An arginine stands on a strand at the edge of our site, its positive charge beside a nonpolar patch formed by strands and a helix. The target is the effector-associated constant component EACC1 from Nocardia, or possibly one domain of it.

Target sequence: MELEIRVASDRSDDDLVALSQWLRRERGLSSAVNLVRAKQSDDALGGAWELLTAAVGSGGTFAVLAASLDAWLRTRRRPTTIRLTRGDNSIEIDGKNVGDLKKLFEMLGEPKVEE

The binder is a helical minibinder of 94 residues.

Starting sequence: SEEEEENEEAIEEFEKQVKKLKKKVKKAKKGGSGIPEIKSLLVTLAFKIIAFAGSGNLTPKQRKILDKLFDQTLELLRAIQEAEEEAEEEEENN

Predicted complex (target, then binder):
């Protein structure tokens, strides 16, 4: 199953490319993350890239993705929103829900016996 | 309000799904089958709860209920991981 990642900012196209490069630095993500070109945009003024896909085959990939997205957002100096979509459900990532995402993905990446 | 009623219906659906998955986890712990499928369903449910909570327009009461449902979903994930570890121990003891 794949996650779709969209970036909203005053430079969404450039930020999406930057995010792609950032995520691909992680060994577990380099082959799992792909940029998807915008089809004919709905207003012809859209950027060249629409979204990133991230292949979600294991909990390890989820955990790495969540940590990397959080780290990338913390590098942004301008208002930036990431929208993570799975099927029909979308999450805007912010400081409040990134913690819940990290908890979920960490559980999937590490089979711990405690707690 | 109309929005509040819609949120309550969604929350009731989440409660039903958590309850259904709780039964599946119990069965998987007994029989040891279906663990990867149940794990996938729990991940999907957890993601849906996070997405819904982030949509805004929730009363403080509704948010507390969702937080509890999320925690219950994580507990079920922990339980299914425990079942996975128990299966590995049986192989090791064999």

Every structure here is computed, and every verdict on binding rests on a prediction, not a measurement. The binder's second and third helices face the site, home to that arginine, Arg86. Each swap is made in the working design, the best binder so far, and judged against it.

## Design 1

Problem: Val43, on the binder's second helix, rests against target Leu108. What is the predicted verdict on V43L?

Solution: Strongly detrimental, with no reliable pose. Leucine is also nonpolar, but it branches farther from the backbone, a shape this spot may not accommodate.

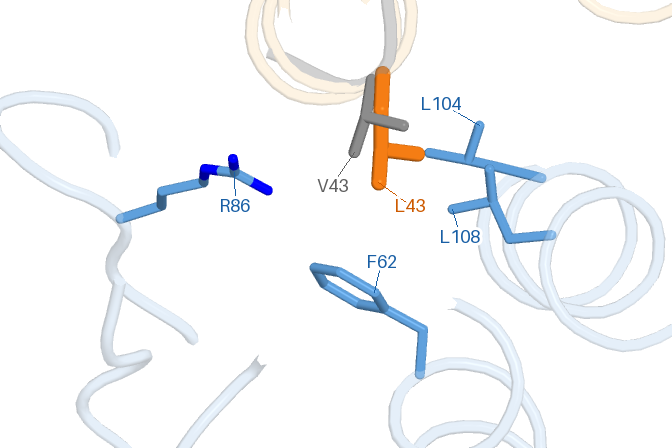
V43L laid onto the earlier pose, with the old side chain gray, the new one orange, and target Phe62, Arg86, Leu104 and Leu108 blue. The close-ups each come from a single predicted structure, whose polar contacts are dashed; the description keeps to bonds found in a majority of the models.

## Design 2

Problem: Glu85, on the binder's third helix, has no lasting contact with the target. Is predicted binding better after E85A, or not?

Solution: Not better; about the same. Ala85 makes no lasting contact either, so the charge seems dispensable. Binder Leu77 now meets target Met107, without evident benefit. Glu85 stays.

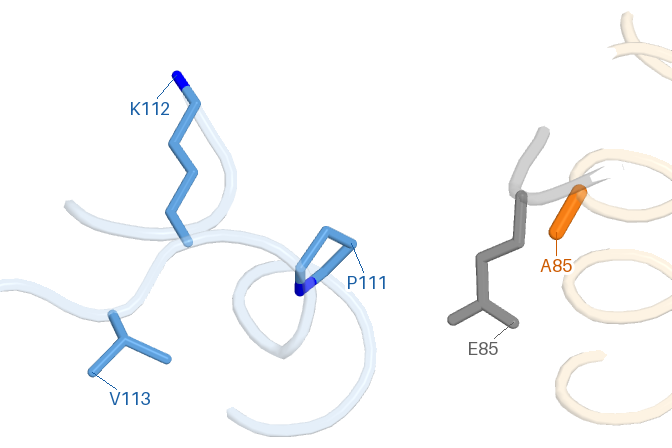
E85A near target Pro111, Lys112 and Val113.

## Design 3

Problem: Leu74, on the binder's third helix, lies against Lys103, Leu104 and Met107 of the target's helix. Does L74V retain less predicted affinity than the working design?

Solution: Yes, far less, and the binder cannot be confidently placed. Valine is shorter and less suited to a helix, so it probably fails to span this surface.

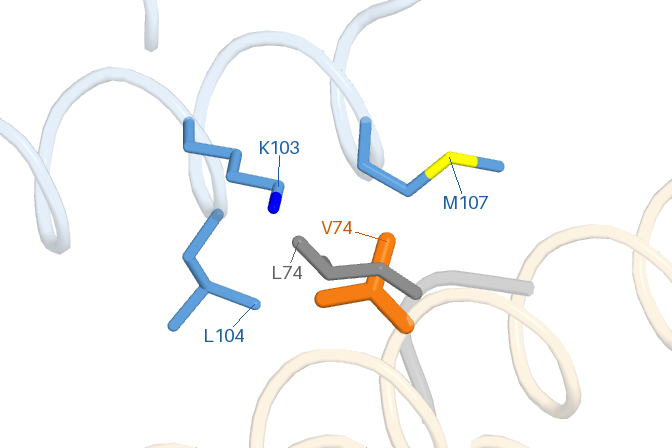
L74V beside target Lys103, Leu104 and Met107.

## Design 4

Problem: Phe47, on the binder's second helix, nestles among target Leu84, Arg86, Asn89, Ile91 and Leu101. What net effect on binding is expected from F47M?

Solution: A large loss, with no dependable pose. A slim, flexible methionine probably cannot fill the space that a broad, rigid ring occupies.

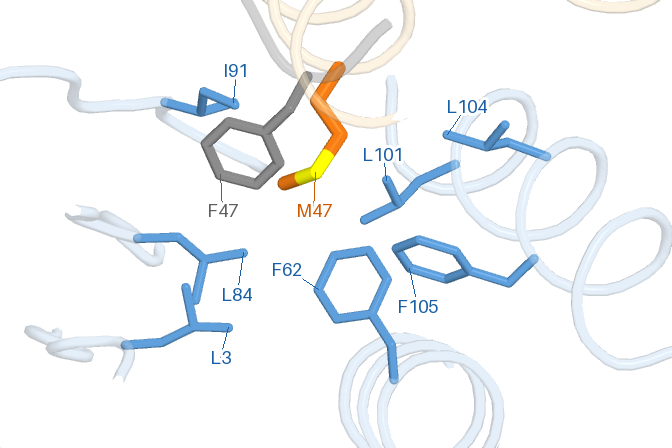
F47M among target residues including Leu84, Ile91 and Leu101.

## Design 5

Problem: Binder Phe47 lies between the target's strands and Leu101 of its helix. What is the predicted verdict on F47W?

Solution: Beneficial. Trp47 keeps the old partners, reaches target Leu3 and Phe105, and hydrogen-bonds to the backbone of target Asn89. The larger ring likely fills the pocket better, and its NH offers a donor that phenylalanine lacks. F47W enters the working design.

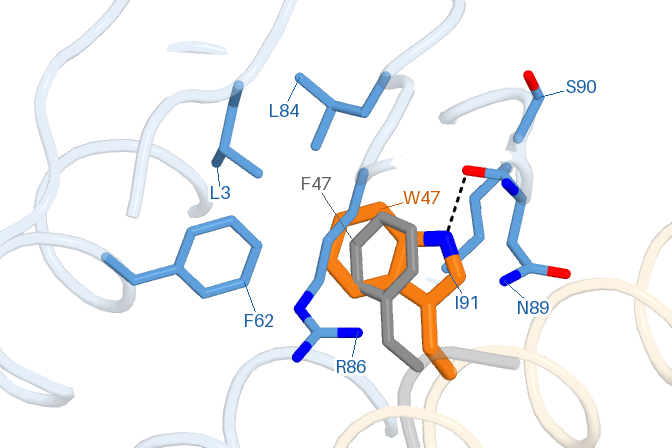
F47W among target residues including Leu3, Leu84, Arg86, Asn89 and Ile91.

## Design 6

Problem: Ala53, on the binder's second helix, has no consistent partner on the target. Is modelled binding better after A53R, or not?

Solution: Not. It's much worse. The binder adopts a different pose, with Arg53 against target Phe105. There is no lost alanine contact to blame, but a long, charged side chain may not fit the earlier arrangement.

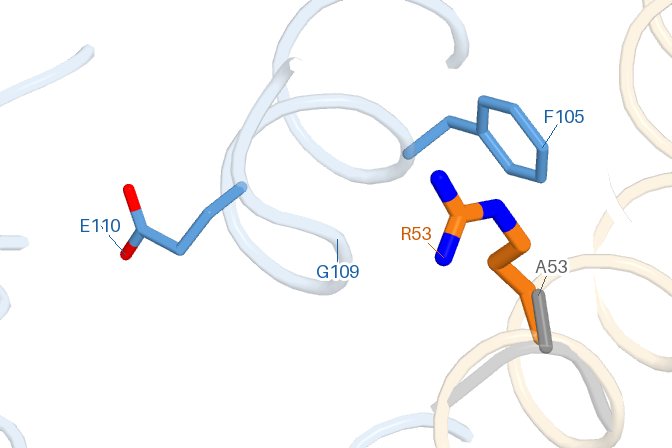
A53R near target Phe105, Gly109 and Glu110, with the old binder laid onto the new pose.

## Design 7

Problem: Phe70, on the binder's third helix, leans on target Asp100. Does F70Y retain less predicted affinity than the working design?

Solution: Yes, far less, and no convincing pose emerges. Tyrosine adds only a hydroxyl, which may crowd the interface or be shielded from water without finding a good partner.

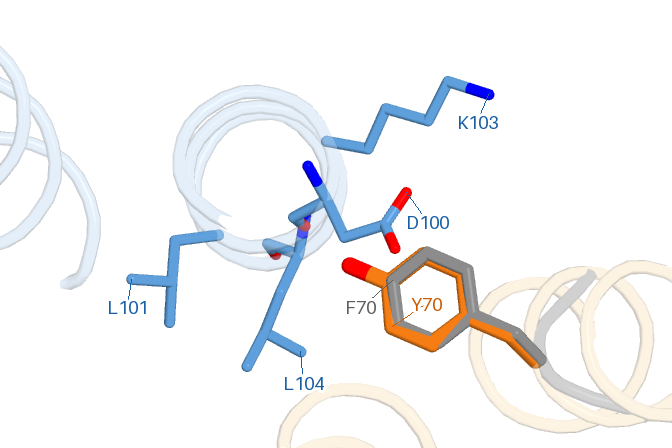
F70Y laid onto the earlier pose, beside target Asp100, Leu101, Lys103 and Leu104.

## Design 8

Problem: Binder Phe70 still lies against target Asp100. What is the net effect on computed binding when F70A removes its ring?

Solution: A large loss, with the binder's placement uncertain. A lone methyl group probably leaves a gap, suggesting that this position needs bulk.

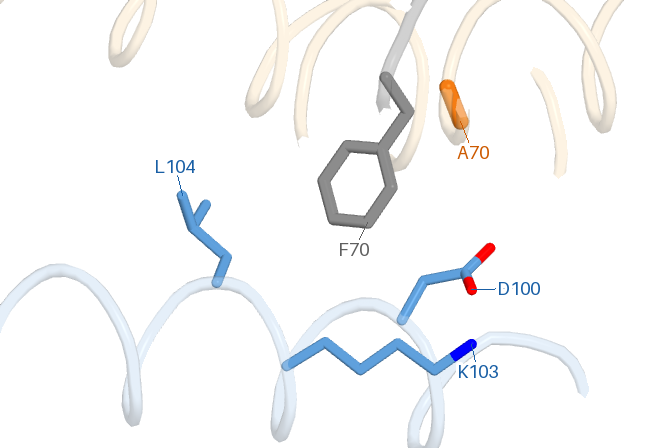
F70A beside target Asp100, Lys103 and Leu104.

## Design 9

Problem: Ala51, on the binder's second helix, only grazes target Ser90 and Ile91. What is the predicted verdict on A51G?

Solution: Beneficial. Gly51 brushes target Ile91 and Asn97, the backbone of binder Ile50 gains a hydrogen bond to Asn97, and binder Glu85 meets target Lys112. Binder Arg63 no longer sits near the like charge of target Lys96. Binder Lys48 and Leu77 lose touch with target Asn89 and Leu108, respectively.

Glycine usually destabilizes a helix, but losing the methyl may let this one settle more favorably against the target. A51G is carried forward.

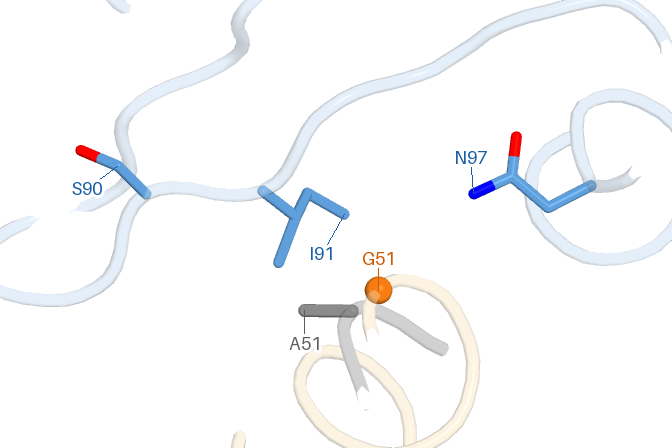
A51G beside target Ser90, Ile91 and Asn97.

## Design 10

Problem: Binder Phe70 now touches both Asp100 and Lys103 of the target. Is predicted binding better after F70K, or not?

Solution: Not. It's far worse, with no trustworthy pose. Lysine could in principle pair with Asp100, but it would also approach the positive Lys103, and it gives up a broad nonpolar surface.

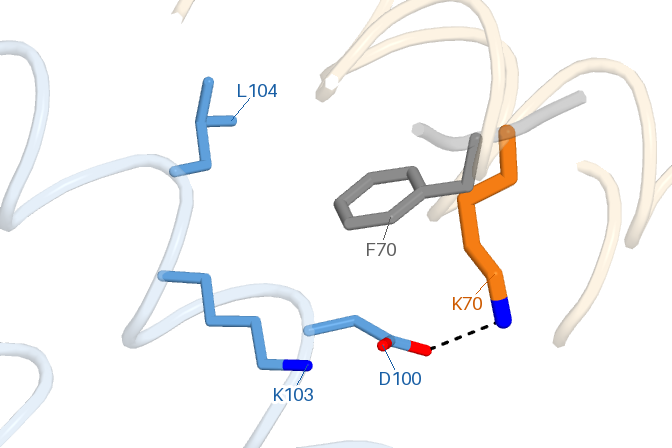
F70K beside target Asp100, Lys103 and Leu104.

## Design 11

Problem: With Gly51 in place, binder Phe70 rests on target Asp100 and Lys103. Does F70Y retain less predicted affinity in this setting?

Solution: Yes, far less, again without a reliable pose. The swap at position 51 has apparently done nothing to accommodate the hydroxyl.

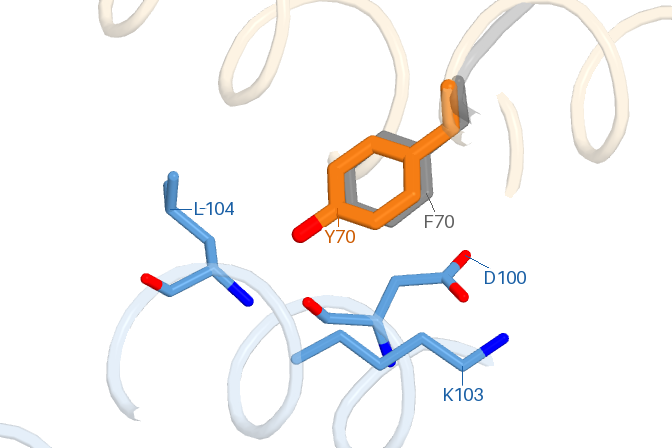
F70Y laid onto the earlier pose, near target Asp100, Lys103 and Leu104.

## Design 12

Problem: Asp71, on the binder's third helix, makes only glancing contact with target Lys103. What net effect on binding is expected from D71L?

Solution: A large loss, and the binder finds no clear placement. So light a contact hardly explains this, though a negative charge near Lys103 may help even without a close salt bridge.

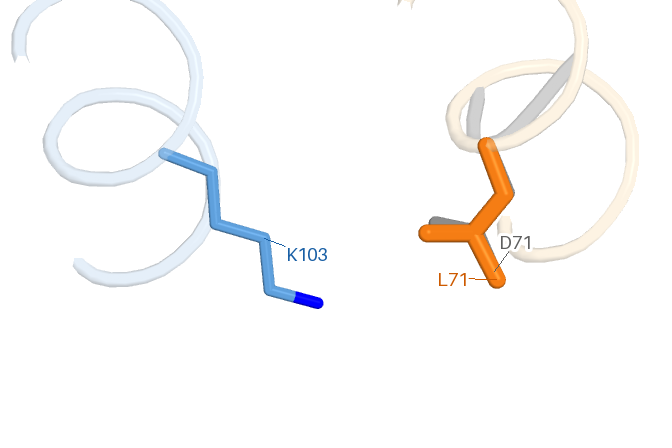
D71L beside target Lys103.

## Design 13

Problem: Ser40, on the binder's second helix, just brushes target Arg86. What is the predicted verdict on S40E?

Solution: Beneficial. Glu40 forms a salt bridge with Arg86. Glutamate brings both greater reach and the opposite charge to the arginine, which likely accounts for the gain. S40E joins the working design.

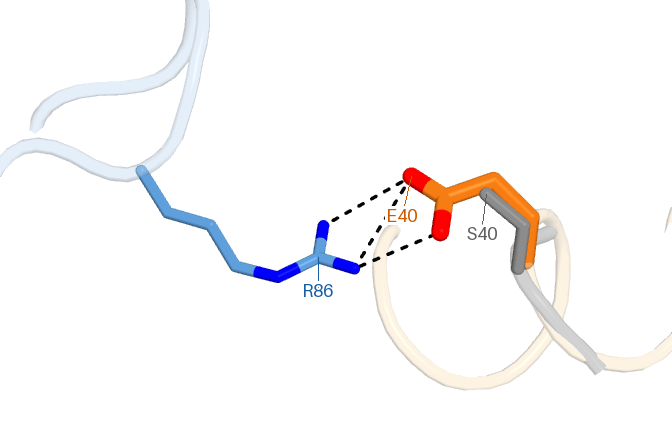
S40E beside target Arg86.

## Design 14

Problem: The binder now carries Glu40, and its Phe70 still contacts target Asp100 and Lys103. Is modelled binding better after F70Y, or not?

Solution: Not. It's much worse, and the pose is once more uncertain. A salt bridge elsewhere does not offset the apparent cost of the hydroxyl.

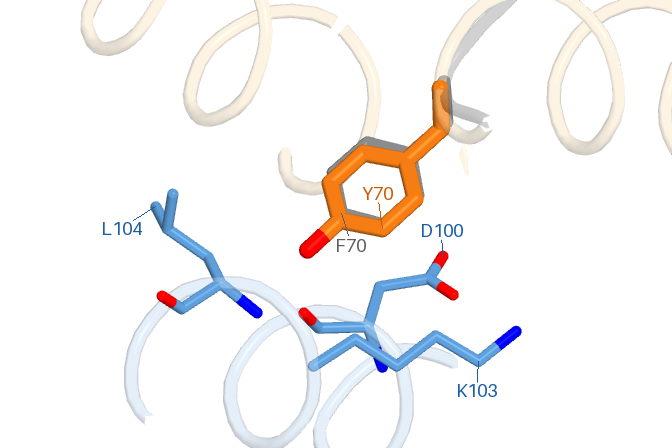
F70Y laid onto the earlier pose, next to target Asp100, Lys103 and Leu104.

## Design 15

Problem: Binder Val43 now sits against target Arg86 and Leu108. Does V43I retain less predicted affinity than the working design?

Solution: No, about the same, and Ile43 keeps both partners. Like valine, and unlike leucine, isoleucine branches at the beta carbon. Shape may therefore matter more than size here, although leucine was tried in an earlier background. Val43 stays.

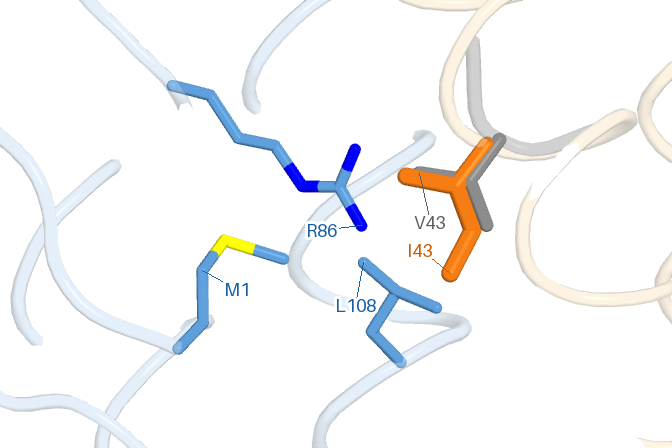
V43I among target Met1, Arg86 and Leu108.

## Design 16

Problem: Glu92, near the end of the binder's third helix, makes no sustained contact with the target. What is the net effect on computed binding of E92A?

Solution: Essentially none. Ala92 is also out of contact, so this position probably lies too far from the interface to matter. Glu92 stays.

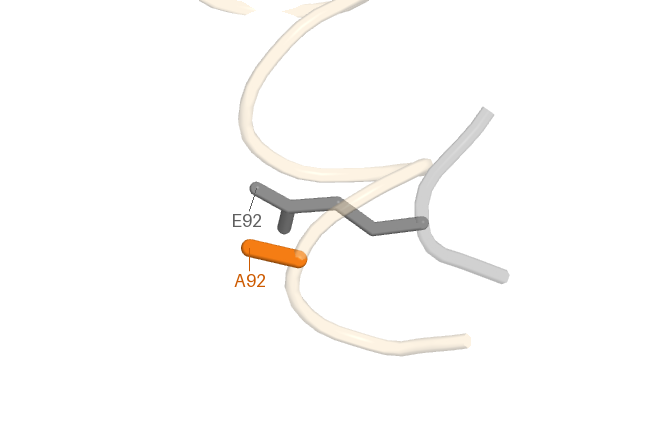
E92A, with no target residue close enough to be drawn.

## Design 17

Problem: Binder Glu40 forms a salt bridge with target Arg86. What is the predicted verdict on E40R?

Solution: Detrimental. The bridge is gone, and Arg40 only skims Arg86. Replacing attraction with like charges is the likely cause, which supports the view that glutamate helps through its charge and not just its length.

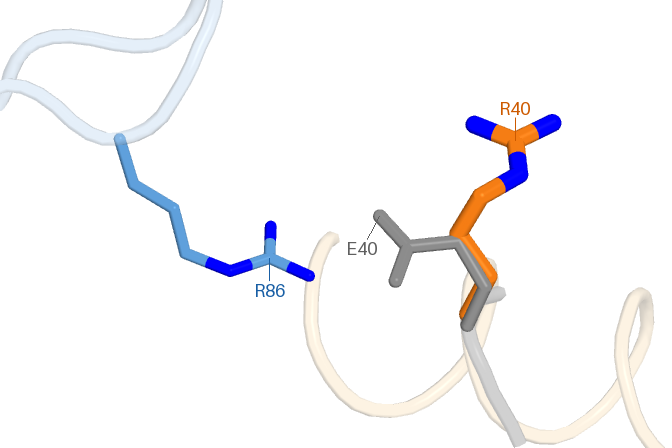
E40R beside target Arg86.

## Design 18

Problem: Gln81, on the binder's third helix, lightly touches target Met107 and Leu108. Is predicted binding better after Q81E, or not?

Solution: Not. It's far worse. The binder shifts to another pose, where Glu81 grazes target Val98. In the starting design, Gln81 hydrogen-bonded to the backbone of Met107. Glutamate lacks the amide donor, and its charge may be unwelcome near backbone carbonyls and nonpolar side chains.

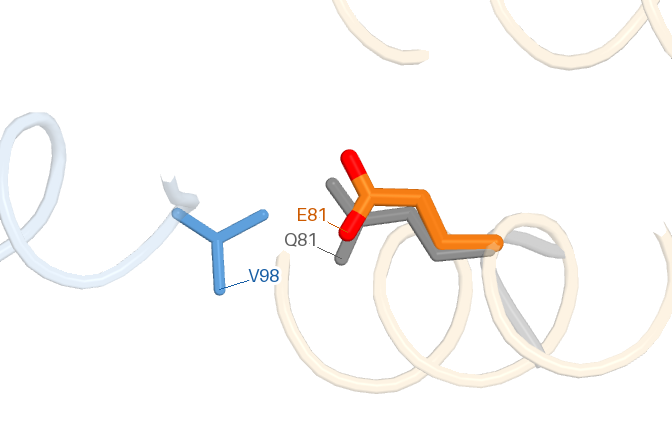
Q81E near target Val98, with the old binder laid onto the new pose.

## Design 19

Problem: Binder Phe70 lies against target Asp100 and Lys103. Does F70L retain less predicted affinity than the working design?

Solution: No, about the same. Leu70 holds on to Asp100 but not Lys103, while binder Trp47 gains contact with target Thr85. Given the results for alanine, lysine and tyrosine, the position seems to need nonpolar bulk, though not necessarily a ring. Phe70 stays.

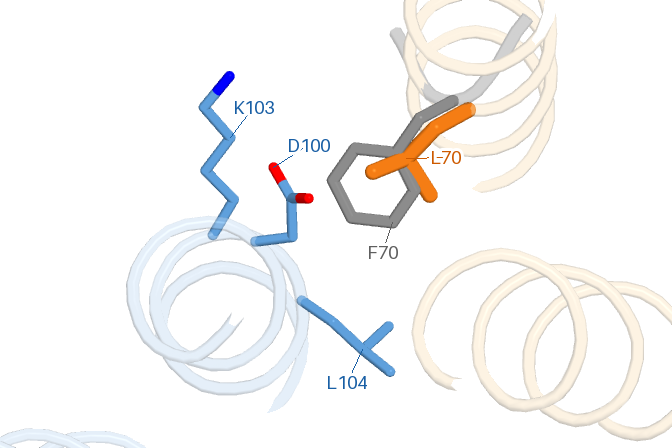
F70L beside target Asp100, Lys103 and Leu104.

## What the target wants

The best binder overall is Design 13, carrying S40E+F47W+A51G. It is predicted to bind far better than the start, with a confidently modelled interface.

Final sequence: SEEEEENEEAIEEFEKQVKKLKKKVKKAKKGGSGIPEIKELLVTLAWKIIGFAGSGNLTPKQRKILDKLFDQTLELLRAIQEAEEEAEEEEENN

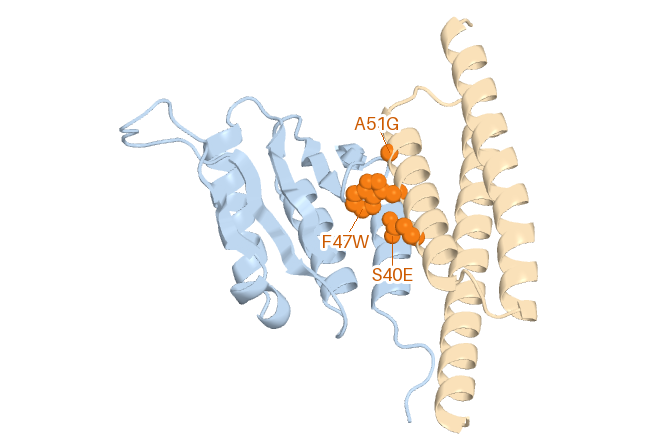
The final complex, with the target pale blue, the binder pale orange, and the positions of S40E+F47W+A51G marked by orange spheres.

On the binder's second helix, the predictions favor a large aromatic at 47, best of all tryptophan, filling the pocket by target Leu84, Ile91 and Phe105 and hydrogen-bonding to the backbone of Asn89. They favor glutamate at 40 opposite target Arg86, valine or isoleucine at 43 against target Leu108, and glycine at 51. Binder Ala46 and Ile50 also pack into the site, and the backbones of Ile50 and Gly54 hydrogen-bond to target Asn97 and Lys96, but those binder positions were never varied.

On the third helix, the predictions favor phenylalanine or leucine at 70 and leucine at 74, covering the target's helix from Asp100 to Met107. Asp71 and Gln81 are worth keeping despite their light contacts, whereas binder positions 85 and 92 tolerate alanine.

The predictions argue against shrinking 47, 70 or 74 to methionine, alanine or valine, respectively. They also disfavor a hydroxyl or positive charge at 70, leucine at 43 or 71, arginine at 40 or 53, and a negative charge at 81.